How does a binder grip a helical surface where charged side chains sit right beside greasy ones? Covering leucine and tryptophan can pay, but the neighbouring glutamate, lysine and arginine give up water reluctantly. That is the problem posed by this site on a sigma-70 family RNA polymerase sigma factor from Pontibacillus. The binder is a nanobody, numbered sequentially along its chain. All structures and binding effects here are computed, and however believable, none has been measured.

Target sequence: MKKKRSLDDYYEAYAQDVYRYLLFLSKDVETVKDCLQETFFRAYLHVEELSDEKVKPWLFRVARNVWIDYKRKNSRVHPYDGIFDQEDTKALLPIDALLVKERLQTTLTHIEQLSDQQKQAIVLVGIHELSQAEAASVLGISPGHLRIVLFRARKALRQKEREIEDG

Starting nanobody, the first lead: EVQLVESGGGVVQPGGSLRLSCVASRINFAVYFMAWYRQTPGNQRDWLATIDDDGGTKYADSVKGRFTVSRDNAKNTVYLQMNSLRPEDTALYYCRDKIHMYWGQGTLVTVSS

The two are predicted to dock like this:
């Protein structure tokens, strides 16, 4: 899972533009930061399958879709009535940009700290969307064993994420 | 909700050709990026080709020169023209909406002598 290119390259090039677009859509800064993280996670996984000149417009379309999916799946206390001080929210603040970037890097780091079997299980099921039976076949283990591997991998990732947020 | 339906798979001899179709419903197809993947049993889905909203294309090295992706926005359809087929091209072929990340159901291509 090693890559030559860093997450920084995509984030530095496009994060401000994507943030401003998401803020235009959402007006809720915390939702925008969550959507920004998801957008760039997809970019990390998929951008090499695109022509270079299309990465930016693709990012905006993905960001819009991430926002729409977020709205659909999450209930929350609504909505600021649309009258909003836009000056402080029109740019991704440096500290917020750093925090979003740190969360992305932490997630990738935690995946790298998993055992090789755990990493492959997460990648096969979570990213490539294989069934557990298919992933077990690829790894040469029983489906029951795969379930244990996935449970432990997910637990480890949740514990690491909680330690960062609480610490 | 988007539905993607692949068709055009079948059995063909090595060196032969097939044309796959992917029909999309319930989207404004003209603004979407579409891609083709394939999967052999027990393996992950491999990316083959992407076509962007203005007809620009990108291909995986394994199929460059043999496969051509195209689109007909009036029919909400993406095509994969596969030429010079080889036994290793035997797989289940999927199209994917690269914006909403939806998958089609797949169409089987078998290349055998």

Could you tell me whether K58→S in the nanobody's CDR2, with K98→L, H100→N and M101→G in CDR3, improves affinity?

Result: No, predicted affinity drops sharply, and the complex cannot be placed reliably. In the current lead, K58 hydrogen-bonds to the backbone of target E48 and L50, K98 pairs with target E49, H100 touches target N65, and M101 rests against target R42 and H46. Serine and glycine probably cannot reach as far, but no single change can be blamed.

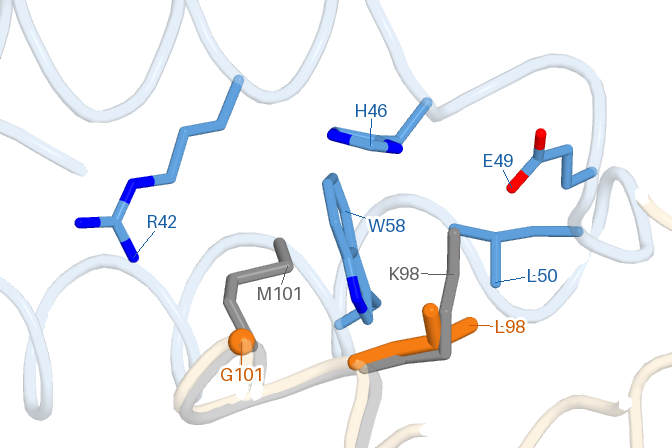
K98→L and M101→G laid onto the earlier pose near target R42, H46, E49 and W58, with old side chains gray, new ones orange and target residues blue. The close-ups each come from a single predicted structure, whose polar contacts are dashed; only those that persist from model to model count as bonds in the text.

Would you expect F33→V in CDR1, D54→N in CDR2, and R96→E and I99→T in CDR3 to loosen the binder's hold?

Result: Yes, the modelled hold loosens greatly, leaving no trustworthy arrangement. Binder F33 and I99 normally cover target W58, D54 forms a salt bridge with target K54, and R96 grazes target H46 and E129. Shrinking the hydrophobic cover while altering the charges may remove too much at once.

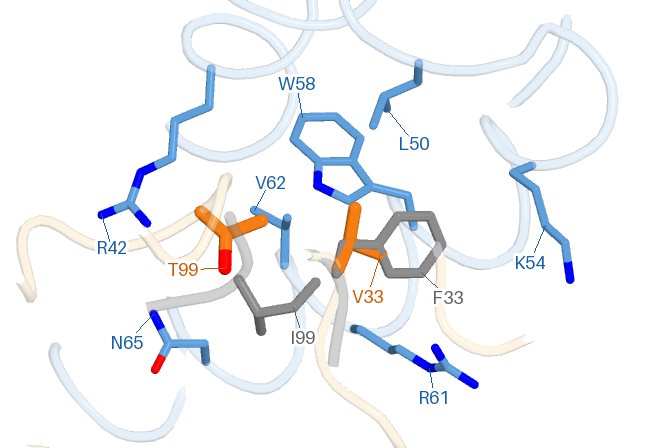
I99→T and F33→V laid onto the earlier pose near target L50, K54, W58 and R61.

True or false: K98→L alone would cost the binder some binding.

Result: False; it gains predicted binding and becomes the current lead. Leucine gives up the hydrogen bond to target H46 and the salt bridge with target E49, keeping the backbone hydrogen bond to target W58. Perhaps lysine's polar contacts do not repay the cost of stripping water from its charge. The earlier failure involving leucine therefore seems to depend on the accompanying changes.

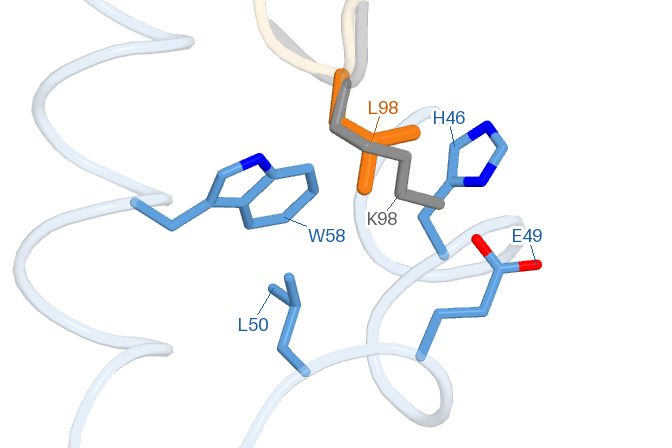
K98→L near target H46, E49, L50 and W58, with the old binder laid onto the new pose.

Is binding preserved, improved or reduced following Y32→A in CDR1 and D52→S in CDR2?

Result: Preserved, by prediction, and the current lead stays. Alanine loses only tyrosine's faint touch on target R61, while serine lies against target K54 as aspartate does. Binder D53 also loses its salt bridge with that lysine, suggesting some slack in this acidic loop.

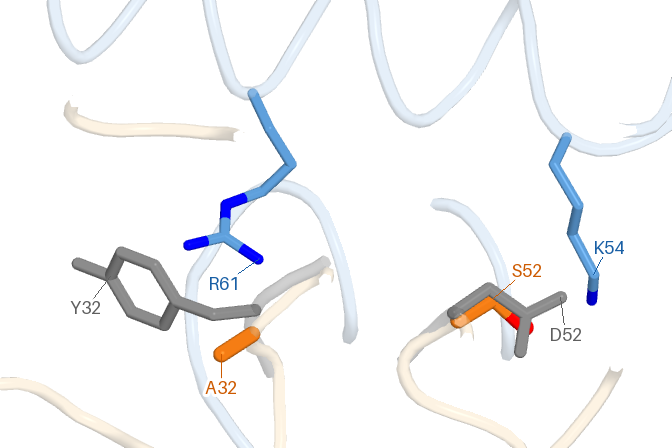
D52→S and Y32→A beside target K54 and R61.

Can you tell me whether V31→F in CDR1 improves affinity?

Result: No, predicted affinity is about steady, so the change is not kept. Phenylalanine retains the backbone hydrogen bond to target R61 and reaches target I141, S142 and P143, while binder D53 meets target S137. The extra contact brings no clear reward, possibly because it lies at the rim of the site.

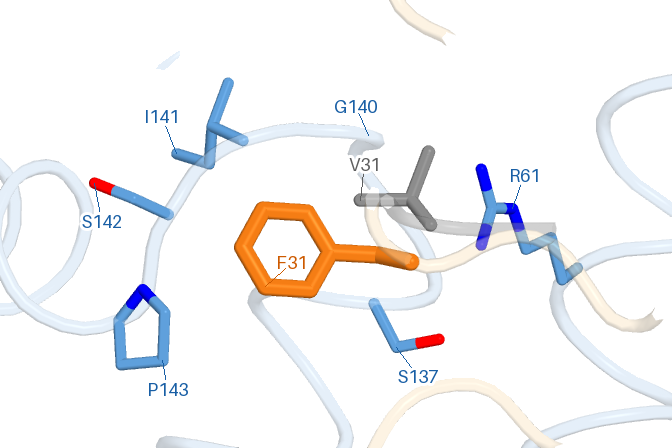
V31→F near target R61, I141, S142 and P143.

Would you expect L98→F in CDR3 to weaken the grip?

Result: Yes, the computed grip weakens greatly. The ring keeps the backbone bond to target W58 and adds contact with target H46, E49 and L50, but the binder shifts. Its R96 presses against H46, and its I99 loses a backbone hydrogen bond to target N65. The ring may be too bulky to fit without displacing its surroundings.

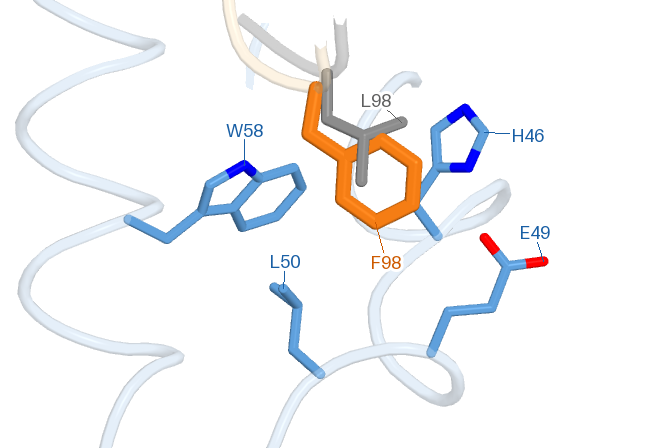
L98→F among target H46, E49, L50 and W58.

True or false: Y32→F in CDR1 would sacrifice some binding.

Result: False; predicted binding is retained, and the current lead stands. Without its hydroxyl, the ring settles against target R61, which tyrosine only brushes. Aromatic rings often suit arginine, but since alanine also appears tolerated, this position seems to contribute little.

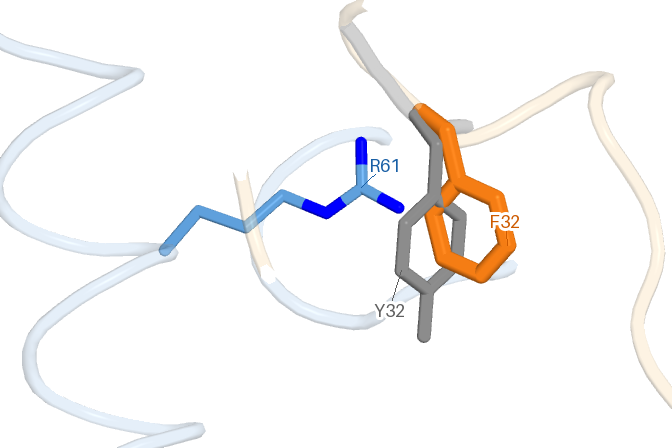
Y32→F beside target R61.

Does F33→M in CDR1 preserve, improve or reduce binding?

Result: It reduces predicted binding. Methionine still touches target L50 and W58 but misses target K54, and the backbone bond from binder I99 to target N65 disappears. A flexible chain probably covers this patch less well than a flat ring.

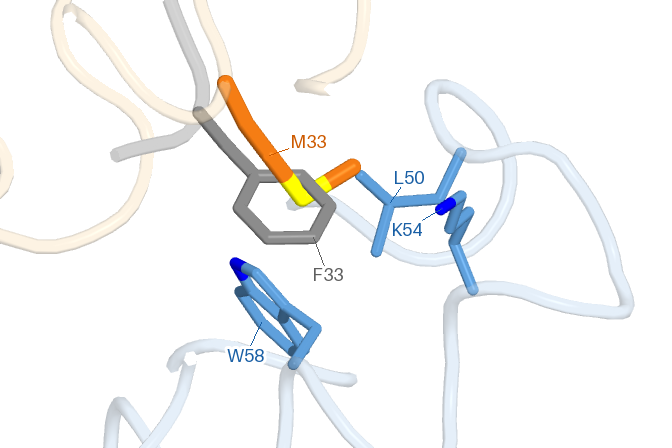
F33→M near target L50, K54 and W58.

I'd be obliged to know whether F33→L improves affinity instead.

Result: No, predicted affinity falls steeply. Of phenylalanine's partners, target L50, K54 and W58, leucine keeps only W58. The salt bridge to K54 also passes from binder D53 to D52. Hydrophobicity alone seems insufficient here, with shape and reach mattering too.

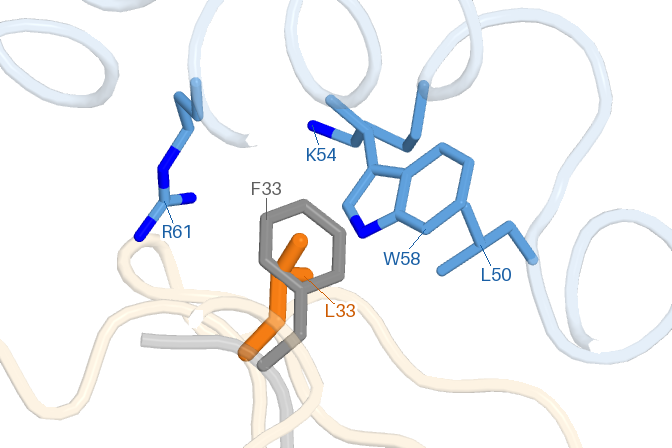
F33→L near target L50, K54, W58 and R61.

Would you expect Y32→F in CDR1, D53→K and D54→T in CDR2, and R96→M in CDR3 to loosen the hold?

Result: Yes, the predicted hold is far looser, with no dependable binding geometry. Binder D53 and D54 both pair with target K54 in the current lead, and R96 hydrogen-bonds to target H46. These side-chain bonds are no longer possible as before, and a new lysine could repel K54. Y32→F is harmless alone, but the remaining changes cannot be separated.

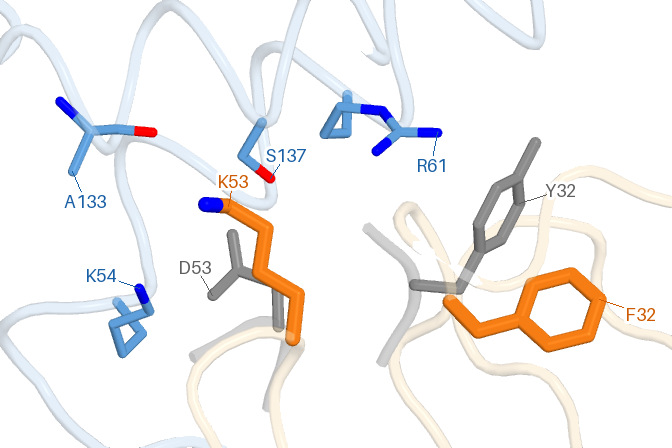
D53→K and Y32→F laid onto the earlier pose near target K54, R61 and S137.

True or false: Y32→A with F33→Y, both in CDR1, would cost binding.

Result: False; predicted binding rises, and both changes enter the current lead. Alanine makes no lasting contact, while tyrosine keeps a ring on target L50 and W58, though not K54. Binder N28 gains a hydrogen bond to the backbone of target G140, while I99's backbone bond and H100's packing with target N65 are lost. These mixed contacts do not clearly explain the gain, and tyrosine is not tested alone.

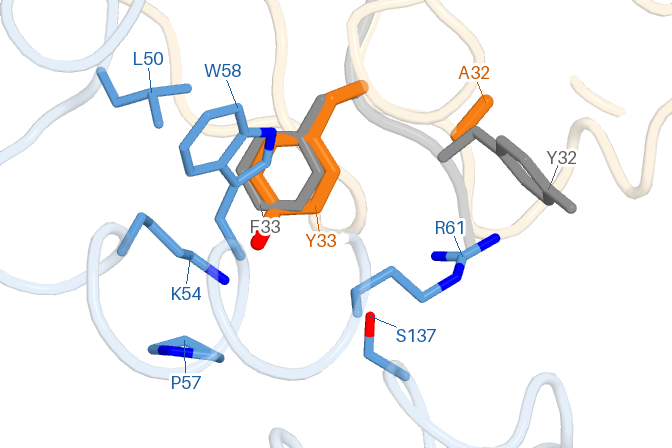
F33→Y and Y32→A near target L50, K54, W58 and R61.

Is binding preserved, improved or reduced after H100→R and M101→G in CDR3?

Result: Reduced, in the model. Histidine only skims target N65, whereas arginine brings positive charge close to target R72. Glycine also gives up methionine's packing against target R42 and H46. Repulsion, lost packing or both could be responsible.

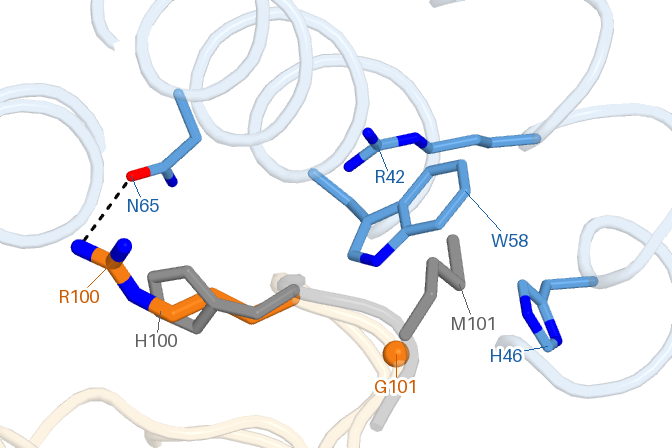
H100→R and M101→G near target R42, H46, W58 and N65.

Could you say whether Y33→S in CDR1, D52→S and D54→S in CDR2, and L98→D in CDR3 improve affinity?

Result: No, predicted affinity plunges, and no convincing complex emerges. The serines remove the ring covering target L50 and W58 and the acids beside target K54. Aspartate replaces a leucine that touches target H46, and would probably put negative charge near target E49. Any of these could contribute.

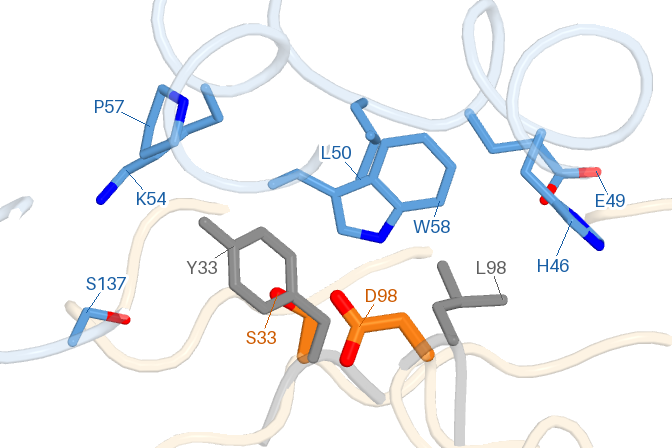
L98→D and Y33→S laid onto the earlier pose near target H46, E49, L50 and W58.

Would you expect V31→F and A32→S in CDR1, D53→P in CDR2 and H100→T in CDR3 to loosen the hold?

Result: No, the modelled hold tightens, and this design becomes the current lead. F31 keeps valine's backbone bond and packing with target R61 but leaves target G140. S32 makes no lasting contact, and T100, like histidine, just brushes target N65. Proline surrenders aspartate's bonds to target K54 and S137, yet binder D52 takes up a salt bridge with K54, and I99 regains its backbone bond to N65. Proline may steady the loop, though no change can claim the credit individually.

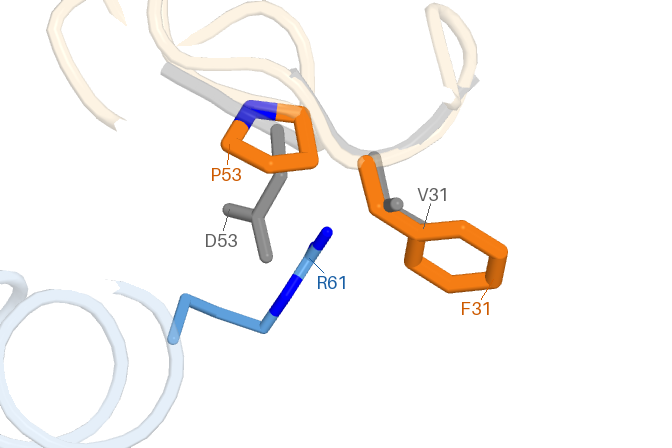
V31→F and D53→P, with target R61 drawn and the old binder laid onto the new pose.

True or false: T57→G in CDR2 with L98→W in CDR3 would forfeit binding.

Result: True, much predicted binding is lost, and the binder's placement becomes uncertain. T57 has only slight contact with target S51, while L98 holds the backbone bond to target W58. Given phenylalanine's showing at 98, crowding by tryptophan is a reasonable suspicion, although glycine could also slacken CDR2.

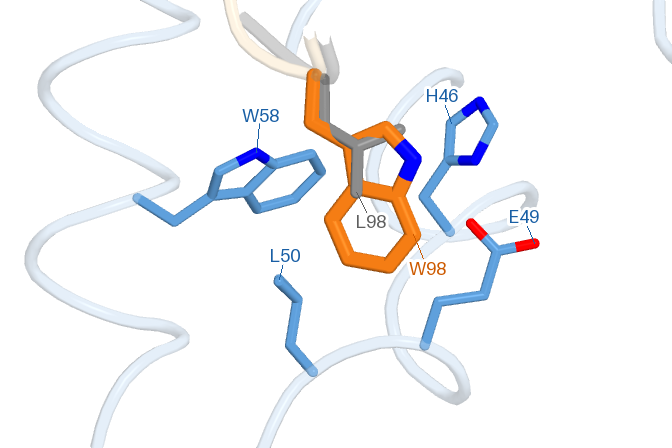
L98→W laid onto the earlier pose near target H46, E49, L50 and W58.

Is binding preserved, improved or reduced following N28→Q in CDR1 and D52→Y in CDR2?

Result: Reduced, by prediction, so the current lead stays. Glutamine turns a faint touch on target R61 into a hydrogen bond. Tyrosine lies against target L50 and K54 and hydrogen-bonds to target S51, but cannot keep aspartate's salt bridge with K54. Binder Y33 also loses target L50, and I99 its backbone bond to target N65. The new contacts may come at the expense of better ones.

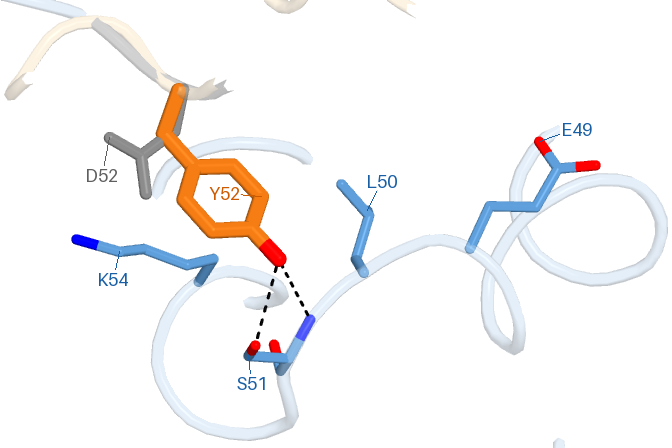
D52→Y near target E49, L50, S51 and K54.

The best design overall carries V31→F, Y32→S, F33→Y, D53→P, K98→L and H100→T. It is predicted to bind far better than the start, with moderate confidence in the modelled interface.

Final sequence: EVQLVESGGGVVQPGGSLRLSCVASRINFAFSYMAWYRQTPGNQRDWLATIDPDGGTKYADSVKGRFTVSRDNAKNTVYLQMNSLRPEDTALYYCRDLITMYWGQGTLVTVSS

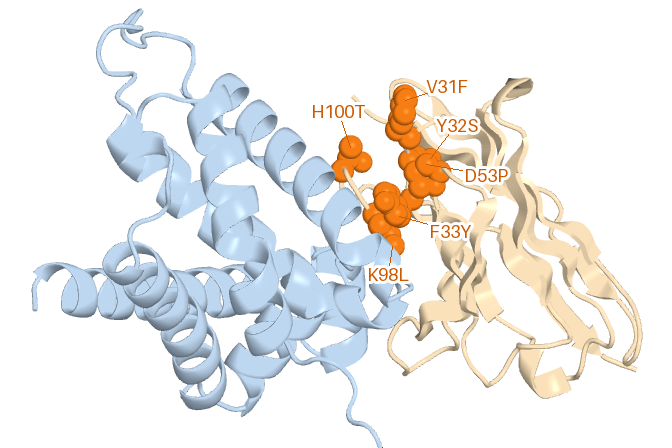
The whole final complex, with the target pale blue, the binder pale orange and side chains that differ from the start as orange spheres.

What, then, does this target want? The predictions favor hydrophobic cover for its L50 and W58: an aromatic ring at binder position 33, with I99 alongside on W58. At binder 98, they favor leucine over lysine or a bulky ring, with the backbone bonded to W58.

Around that centre, the favored design offers D52 and D54 to target K54, while the aspartate at 53 appears dispensable. Binder Y37, W47, T50 and K58 hold the target's E48 to L50 stretch, R96 and M101 meet target H46, and the backbones of 31 and 99 bond to target R61 and N65. These contacts are not individually proven necessary, and binder 31 and 32 appear tolerant of different side chains.

The predictions argue against methionine or leucine at 33 and large rings at 98. Less directly, they discourage stripping the acids facing target K54, tyrosine at 52, positive charge at 100 and glycine at 101. Above all, they favor a good fit over simply adding contacts.